# A helical minibinder against a DinB family protein

Our starting design was an 81-residue minibinder that laid its second and third helices against a DinB family protein from Chloroflexota.

Target sequence: MKLKPILQSQYLSALAMLRQAIAQCPLQAWDNPNDKDRFWFVAYHALRFAHQYLKANDKGYPRWEQRRHSSPGRPFSKEEILEKVAIVERDVVEQIALMDLEAKTGATGALANKFELQLYNIRHIQQHTGELYEKLSAYPVKLGWASQRYNKKRKK

Starting binder: MLSSEAKDALRERYSAASEEMGSFARDVYEHFLAEFDANGGEISEAALDFLLDLMPERDIARFREFVRFAKRYAREAARQQ

Folding the sequences together gives this model.
């Protein structure tokens, strides 16, 4: 059984749901001051962790348009967050292909190996996507479910 | 690797703080604890910058105090060896 295509399928499925939530988010929900955690921040948080955990051969913490303490003094725009989704989608295709799934995670993460780290990362994306879906339940948006997505993008 | 006693102390302090934090802060604390343990009670400036970028602003001060506590405790435990 080949593990990498399965990981990529589940990653792309989770990211498709996250992308859908971001794309469907109405303006008033994006940075709603009544939210304990802002929609854009939830999305950014999930994507930044995902980007970090997808590195096959990179150690350390490569910068990703450093955005500390609500920099740049405004929420990230929907367009900016969708660009980060595209980066992570590309990494799923490229980084998983290069990854030694049995390698130790190094100083990053307490998990047994890179395979378990990827399972954790997919679970993390999906958890935060669920939080975004819940925020959107108050609006007439259409949100779907994705069970697998490893063959559709290859046709292009 | 941290001793069992040091890991228990950090987990106890984290557990007390976790009653006031959401899932995002927990994500950051879990990453910190794993890396801190894996490095024998150390964490790089780059790792801390990454974690602070992902911590909700309301939780940053508490997280910084937790990091200071963890570093102090690791130094004390290392001196007993």
């Amino acid at each position: 059984m080949k593990l990498k295509p399965i990981l990529q399928s589940q990653y792309l499925s989770a990211l498709a749901m996250l992308r859908q939530a971001i794309a469907q988010c109405p303006l008033q929900a994006w940075d709603n001051p009544n939210d304990k955690d802002r929609f854009w921040f939830v999305a950014y948080h999930a994507l930044r962790f995902a980007h970090q955990y997808l590195k096959a051969n990179d150690k350390g913490y490569p910068r990703w348009e450093q955005r500390r303490h609500s920099s740049p003094g405004r929420p990230f725009s929907k367009e900016e967050i969708l660009e980060k989704v595209a980066i992570v989608e590309r990494d799923v295709v490229e980084q998983i292909a290069l990854m030694d799934l049995e390698a130790k995670t190094g100083a990053t993460g307490a998990l047994a190996n890179k395979f378990e780290l990827q399972l954790y990362n997919i679970r993390h994306i999906q958890q935060h996507t669920g939080e975004l879906y819940e925020k959107l339940s108050a609006y007439p948006v259409k949100l779907g479910w994705a069970s697998q997505r490893y063959n559709k993008k290859r046709k292009k | 690797m941290l001793s069992s006693e040091a890991k228990d102390a950090l987990r106890e302090r984290y557990s007390a703080a976790s009653e006031e934090m959401g899932s995002f802060a927990r994500d950051v604390y879990e990453h910190f604890l794993a890396e801190f343990d894996a490095n024998g009670g150390e964490i790089s400036e780059a790792a801390l910058d990454f974690l602070l970028d992902l911590m909700p602003e309301r939780d940053i001060a508490r997280f910084r105090e937790f990091v200071r506590f963890a570093k102090r405790y690791a130094r004390e435990a290392a001196r007993q060896q």

On helix 2, the binder's Phe24 and Asp27 met a histidine-rich patch of the target. On helix 3, Phe50 and Leu54 rested on the target helix bearing Tyr44, His45, Arg48 and Phe49. Every structure and binding outcome here came from computation, with nothing measured. Each step began from the best design so far, the parent sequence.

## The central face and its flanking salt bridge

We began with F50R, and predicted binding suffered badly. The binder's Phe50 had nestled among the target's Arg48, Phe49, Gln52 and Tyr61; with arginine, no reliable bound arrangement emerged. Presumably it hurt to remove a ring from aromatic surroundings and put a positive charge near the target's Arg48.

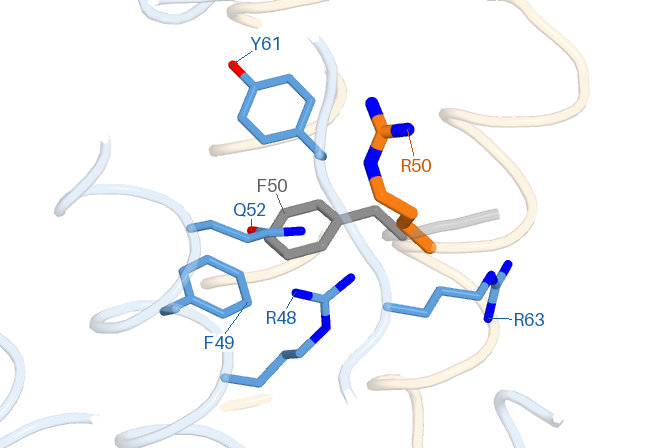
F50R near the target's Arg48, Phe49, Gln52 and Tyr61, with the old side chain gray, the new one orange and target residues blue. Dashes in these pictures mark polar contacts in a single prediction; the description keeps to bonds found in a majority of the models.

There was reason to expect that D27I+A46L made binding much weaker. The binder's Asp27 had hydrogen-bonded to the target's His45, His124 and His128, while Ala46 touched the target's Tyr61. Isoleucine could not supply those bonds, and leucine added bulk, but the variant could not be placed with confidence and neither mutation could be singled out.

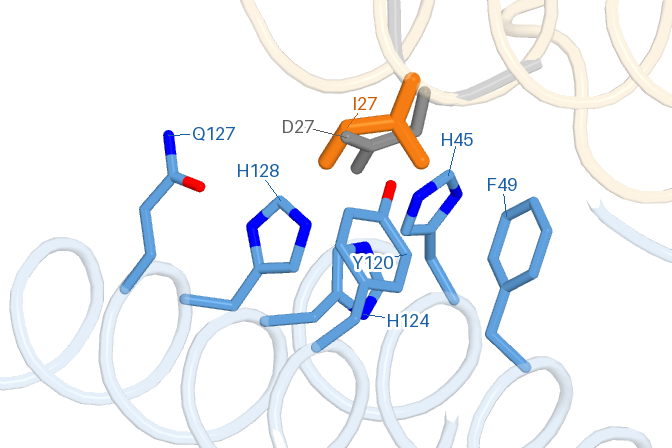
D27I, laid onto the earlier design's pose, near the target's His45, Phe49, His124 and His128.

Per the model, L54K probably impaired recognition of the target severely. The binder's Leu54 had sat against the target's Tyr44, His45, Arg48 and Phe49. Lysine gave no dependable complex, plausibly because it brought a charge into a sheltered spot beside an arginine.

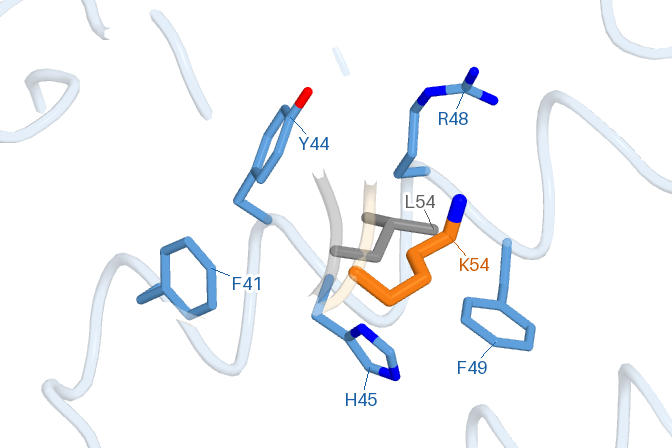
L54K beside the target's Tyr44, His45, Arg48 and Phe49.

The predicted effect of R58E on binding was strongly detrimental. From helix 4, the binder's Arg58 had formed a salt bridge with the target's Asp37 and a hydrogen bond to the backbone of its Lys36. Glutamate left the docking uncertain, and likely turned the attraction to that aspartate into repulsion.

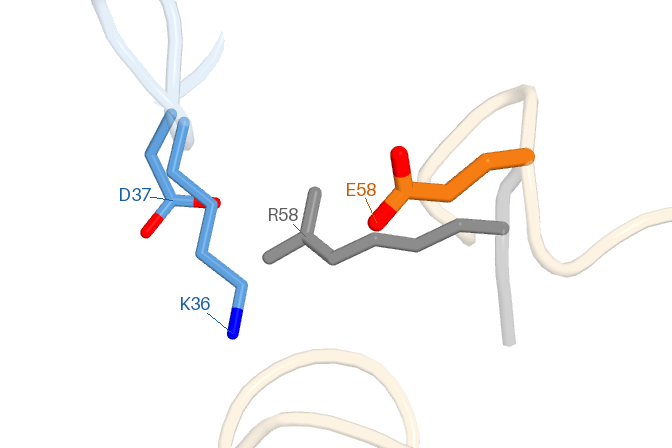
R58E beside the target's Lys36 and Asp37.

## The rim and the helix 3 face

With A34D, the binder was expected to bind about as tightly. Its Ala34, on helix 2, had touched the target's loop at Gly109 and Ala110, and aspartate leaned on neighboring Thr108 instead. This edge seemed open enough to accept a charge. The parent sequence stayed.

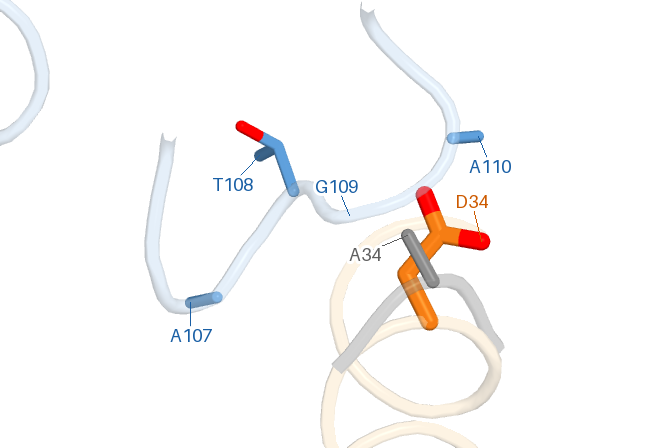
A34D by the target's Thr108, Gly109 and Ala110.

Applied to this binder, A34T+A47R was predicted to be detrimental to binding. Threonine kept alanine's loop contacts. Arginine at 47, on helix 3, exchanged the target's Tyr61 for a hydrogen bond and packing with its Tyr53. The binder's Phe50 also reached that Tyr53, but His31 lost its hydrogen bonds to both tyrosines. The long arginine may have displaced the histidine, though it was never tested alone.

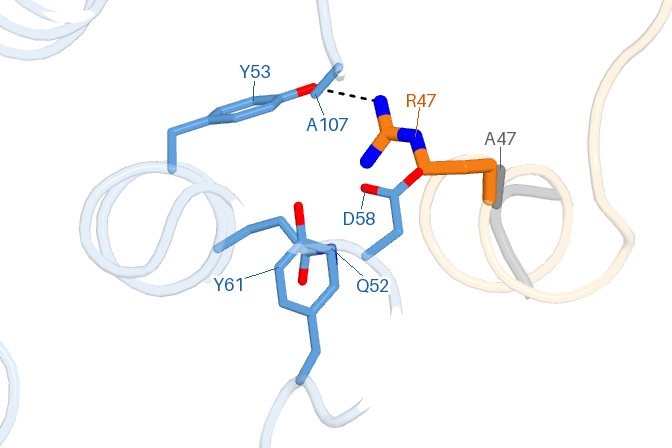
A47R near the target's Tyr53 and Tyr61.

For L54F+E57M, computed binding fell sharply, and no trustworthy complex was found. The binder's Glu57, on helix 4, had held no lasting contact, whereas Leu54 was central. That made crowding by phenylalanine a suspect, without clearing the methionine.

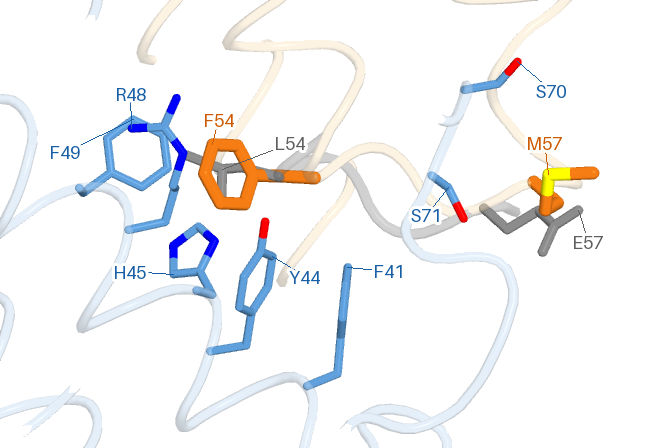
L54F+E57M near the target's Tyr44, His45, Arg48, Phe49 and Ser70.

There was reason to expect that I60M made binding neither stronger nor weaker. The binder's Ile60, on helix 4, had no regular partner, and methionine only grazed the target's His69. Apparently this swap was too peripheral to matter, and we kept the parent sequence.

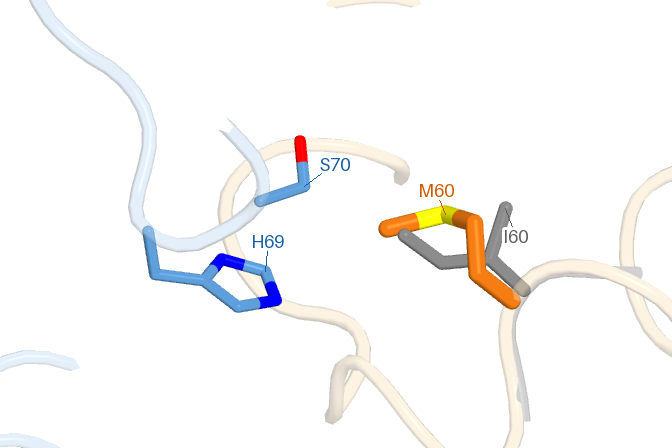
I60M near the target's His69 and Ser70.

Per the model, A46I+L54N probably did serious harm to recognition, leaving no convincing placement. Isoleucine added bulk where the binder's Ala46 had met the target's Tyr61, and asparagine put a short, polar group where Leu54 had covered the target's Tyr44 and Phe49. Either could have been responsible.

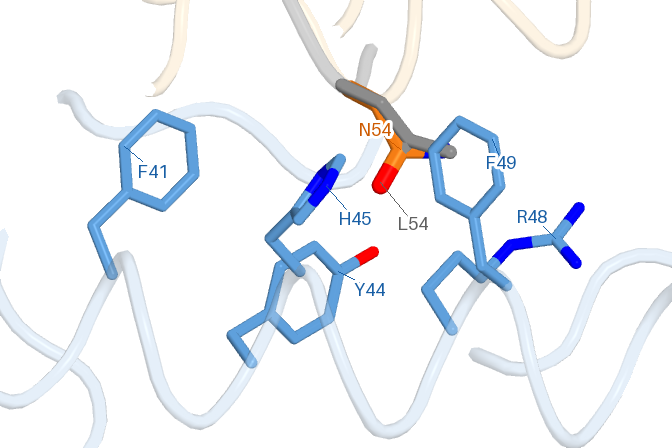
L54N facing the target's Tyr44, His45, Arg48 and Phe49.

## The histidine patch and the neighboring helix

The predicted effect of F24Y on binding was favorable. The binder's Phe24 had lain against the target's Asp37, Val42, His45, His128 and Glu131. Tyrosine preserved all of that, reached the target's Phe41 and hydrogen-bonded to its Glu131. A hydroxyl evidently suited this partly polar pocket, and the variant became the parent sequence.

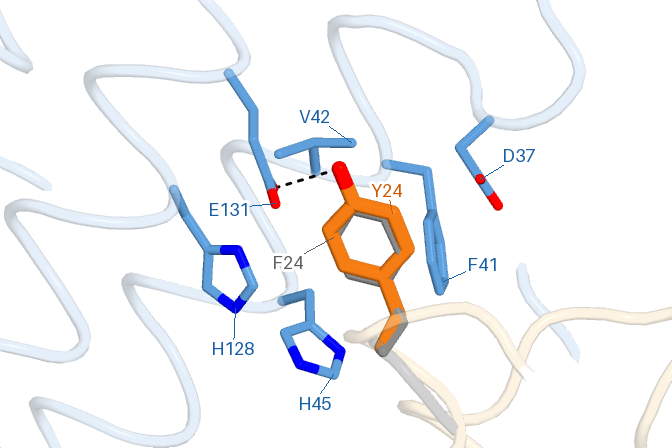
F24Y among the target's Asp37, Phe41, His45, His128 and Glu131.

With D49N+L51K, the binder was expected to bind less tightly. Neither helix 3 residue had held a steady contact; asparagine still had none, and lysine merely brushed the target's Tyr53 and Tyr61. The binder's Asp53 gained a salt bridge to the target's Arg48, and Phe50 reached its Tyr53. However, the binder's Asp27 and Val28 came away from the target's Phe49, and Asp27 stopped packing against its His45. The damage may therefore have been indirect.

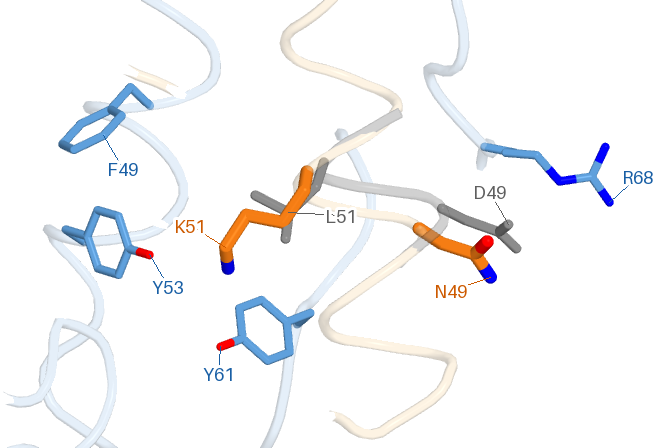
D49N+L51K near the target's Phe49, Tyr53, Tyr61 and Arg68.

D27A+R64N was predicted to be detrimental to binding. Alanine gave up Asp27's hydrogen bonds to the target's histidines and touched only its Phe49. On helix 4, asparagine relieved the binder's Arg64 of a like-charge encounter with the target's Arg68, but found no partner. The emptied space at 27 seemed the likelier cost, although the pair was not separated.

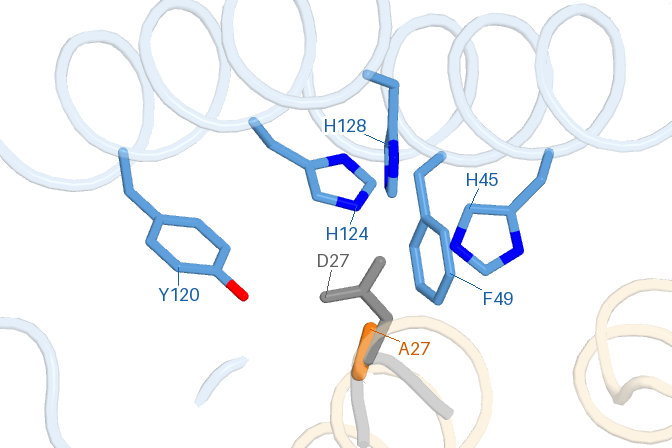
D27A near the target's His45, Phe49, His124 and His128.

On the matter of Y24T+D27M, predicted binding improved. Threonine surrendered tyrosine's contacts with the target's His128 and Glu131, but hydrogen-bonded to its Asp37 through both side chain and backbone. Methionine dropped aspartate's hydrogen bonds while still lying against the target's His45, Phe49 and His124. The binder's Glu19 and Ser23 gained backbone hydrogen bonds with the target's Lys36 and Asp37, respectively, while Val28 left the target's Phe49 and His31 left its Tyr61.

So the bonds to the histidines were dispensable in this setting. Perhaps the smaller threonine let helix 2 approach the target's loop while flexible methionine filled the space alongside. The credit belonged to the pair, and both entered the parent sequence.

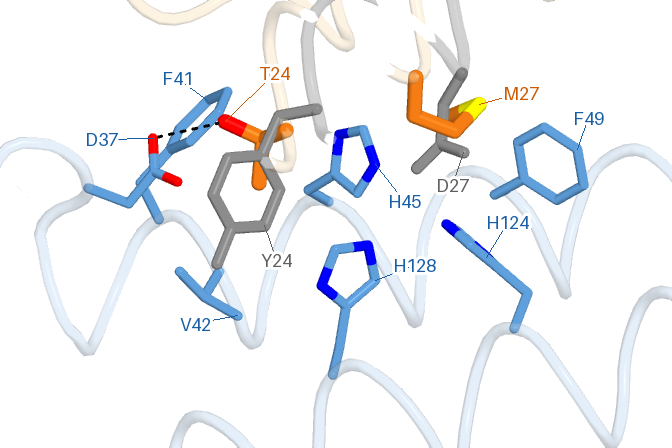
Y24T+D27M among the target's Asp37, Phe41, His45, Phe49 and His124.

There was reason to expect that F50G+L54F made binding weaker. Glycine abandoned Phe50's broad aromatic seat and scarcely reached the target's Trp64. Phenylalanine at 54 kept the backbone hydrogen bond to the target's His45 and packed against its Arg48 and Phe49. The binder shifted, its His31 finding the target's Tyr120, while Glu35 and Ala47 lost contacts with the target's Tyr61 and Arg58 lost its bond to Lys36. Removing one ring may have made room for another, but the exchange did not pay.

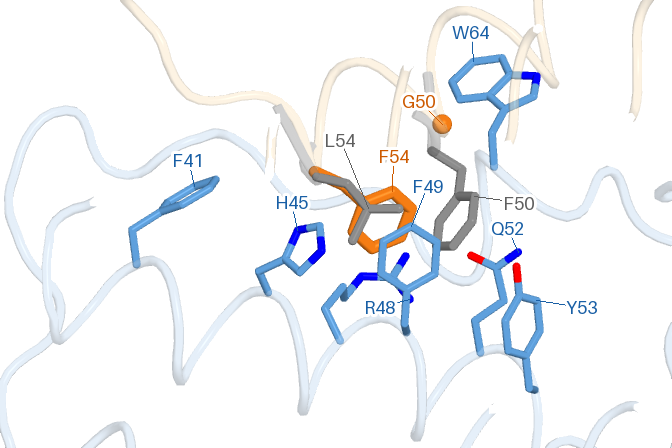
F50G+L54F near the target's His45, Arg48, Phe49 and Trp64.

## The edges facing the target's loops

Per the model, M21Q probably left recognition intact. In the loop before helix 2, methionine and glutamine alike only skimmed the target's Lys36. The binder's Met27 slipped off the target's His45 at no evident cost, and the parent sequence was unchanged.

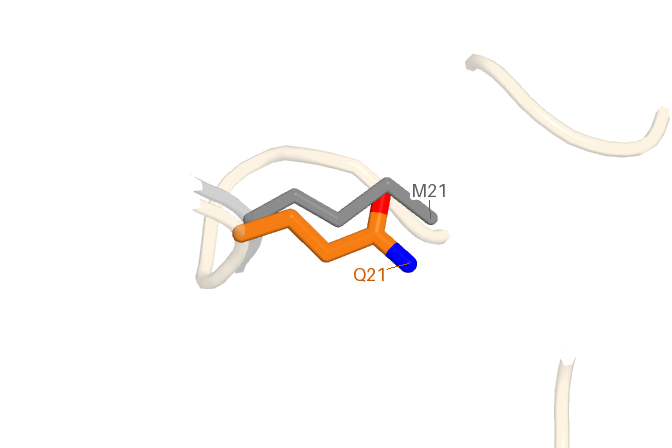
M21Q, with no target residue close enough to be drawn.

The computed effect of E20R on binding was neutral. On helix 1, either side chain made only glancing contact with the target's Lys36, which may be why reversing the charge mattered so little. The binder's Ser23 gained a hydrogen bond to the target's Asp37, but the mutation was not kept.

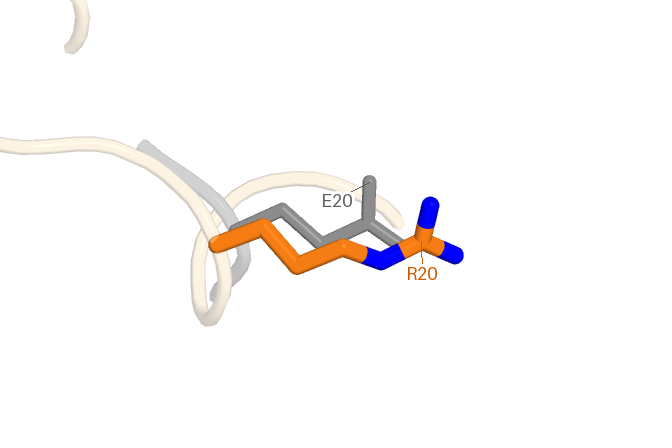
E20R, with no target residue near enough to be shown.

With E35L+E57A, the binder was expected to bind more tightly. On helix 2, leucine traded Glu35's hydrogen bond to the target's Tyr61 for nonpolar contact with its Ala107. Glu57 had only brushed the target's His69, whereas alanine made a backbone hydrogen bond to it. The binder's Asp49 gained a salt bridge with the target's Arg68, and Ala34 met the target's Thr108 as Ala38 left its Gly109. Shedding the glutamates may have let both edges settle against these loops, though their shares were unresolved. Both mutations were carried forward.

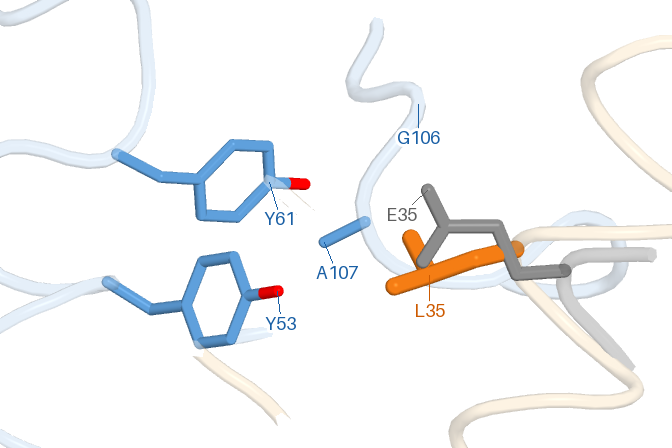
E35L near the target's Tyr61, Gly106 and Ala107.

## The interface as a whole

That variant was the best overall. It differed from the start by F24T+D27M+E35L+E57A, with a confidently modelled interface and far better predicted binding.

Final binder: MLSSEAKDALRERYSAASEEMGSTARMVYEHFLALFDANGGEISEAALDFLLDLMPARDIARFREFVRFAKRYAREAARQQ

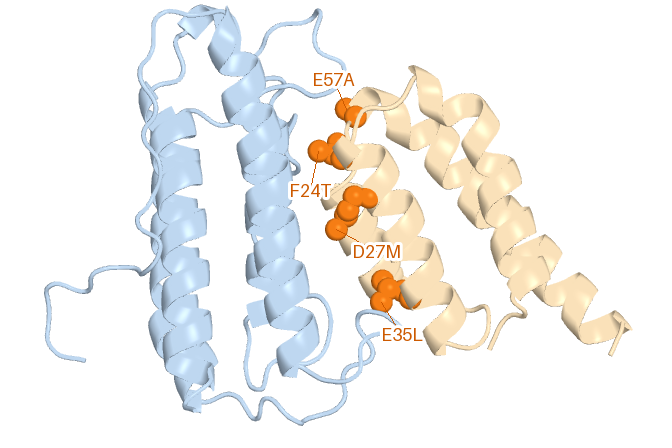
The final complex, with the target pale blue, the binder pale orange and the side chains that differ from the start as orange spheres.

So what did this target want? The predictions favored a hydrophobic center, with the binder's Phe50 and Leu54 covering the target's Arg48 and Phe49. Every variant that replaced either fared worse, and a positive charge at either was especially costly. They also favored keeping alanines at binder positions 46 and 47, against the target's Tyr61, although larger residues there were tried only alongside other mutations.

On helix 2, they favored a hydroxyl-bearing residue at 24: tyrosine reaching the target's Glu131 or, better, threonine reaching its Asp37, together with methionine at 27 over its Phe49 and His124. Variants with alanine or isoleucine at 27 did worse. At the edges, the preference was for Leu35 and Ala57 as a pair.

Around that center, the best model had the binder's His31 bonded to the target's Tyr53, and Asp49 and Asp53 paired with the target's Arg63, Arg68 and Arg48. The predictions argued against glutamate at binder position 58, near the target's Asp37, even though Arg58 no longer made a steady contact in the final complex. Binder positions 20, 21, 34 and 60 each accepted a substitution with little predicted change.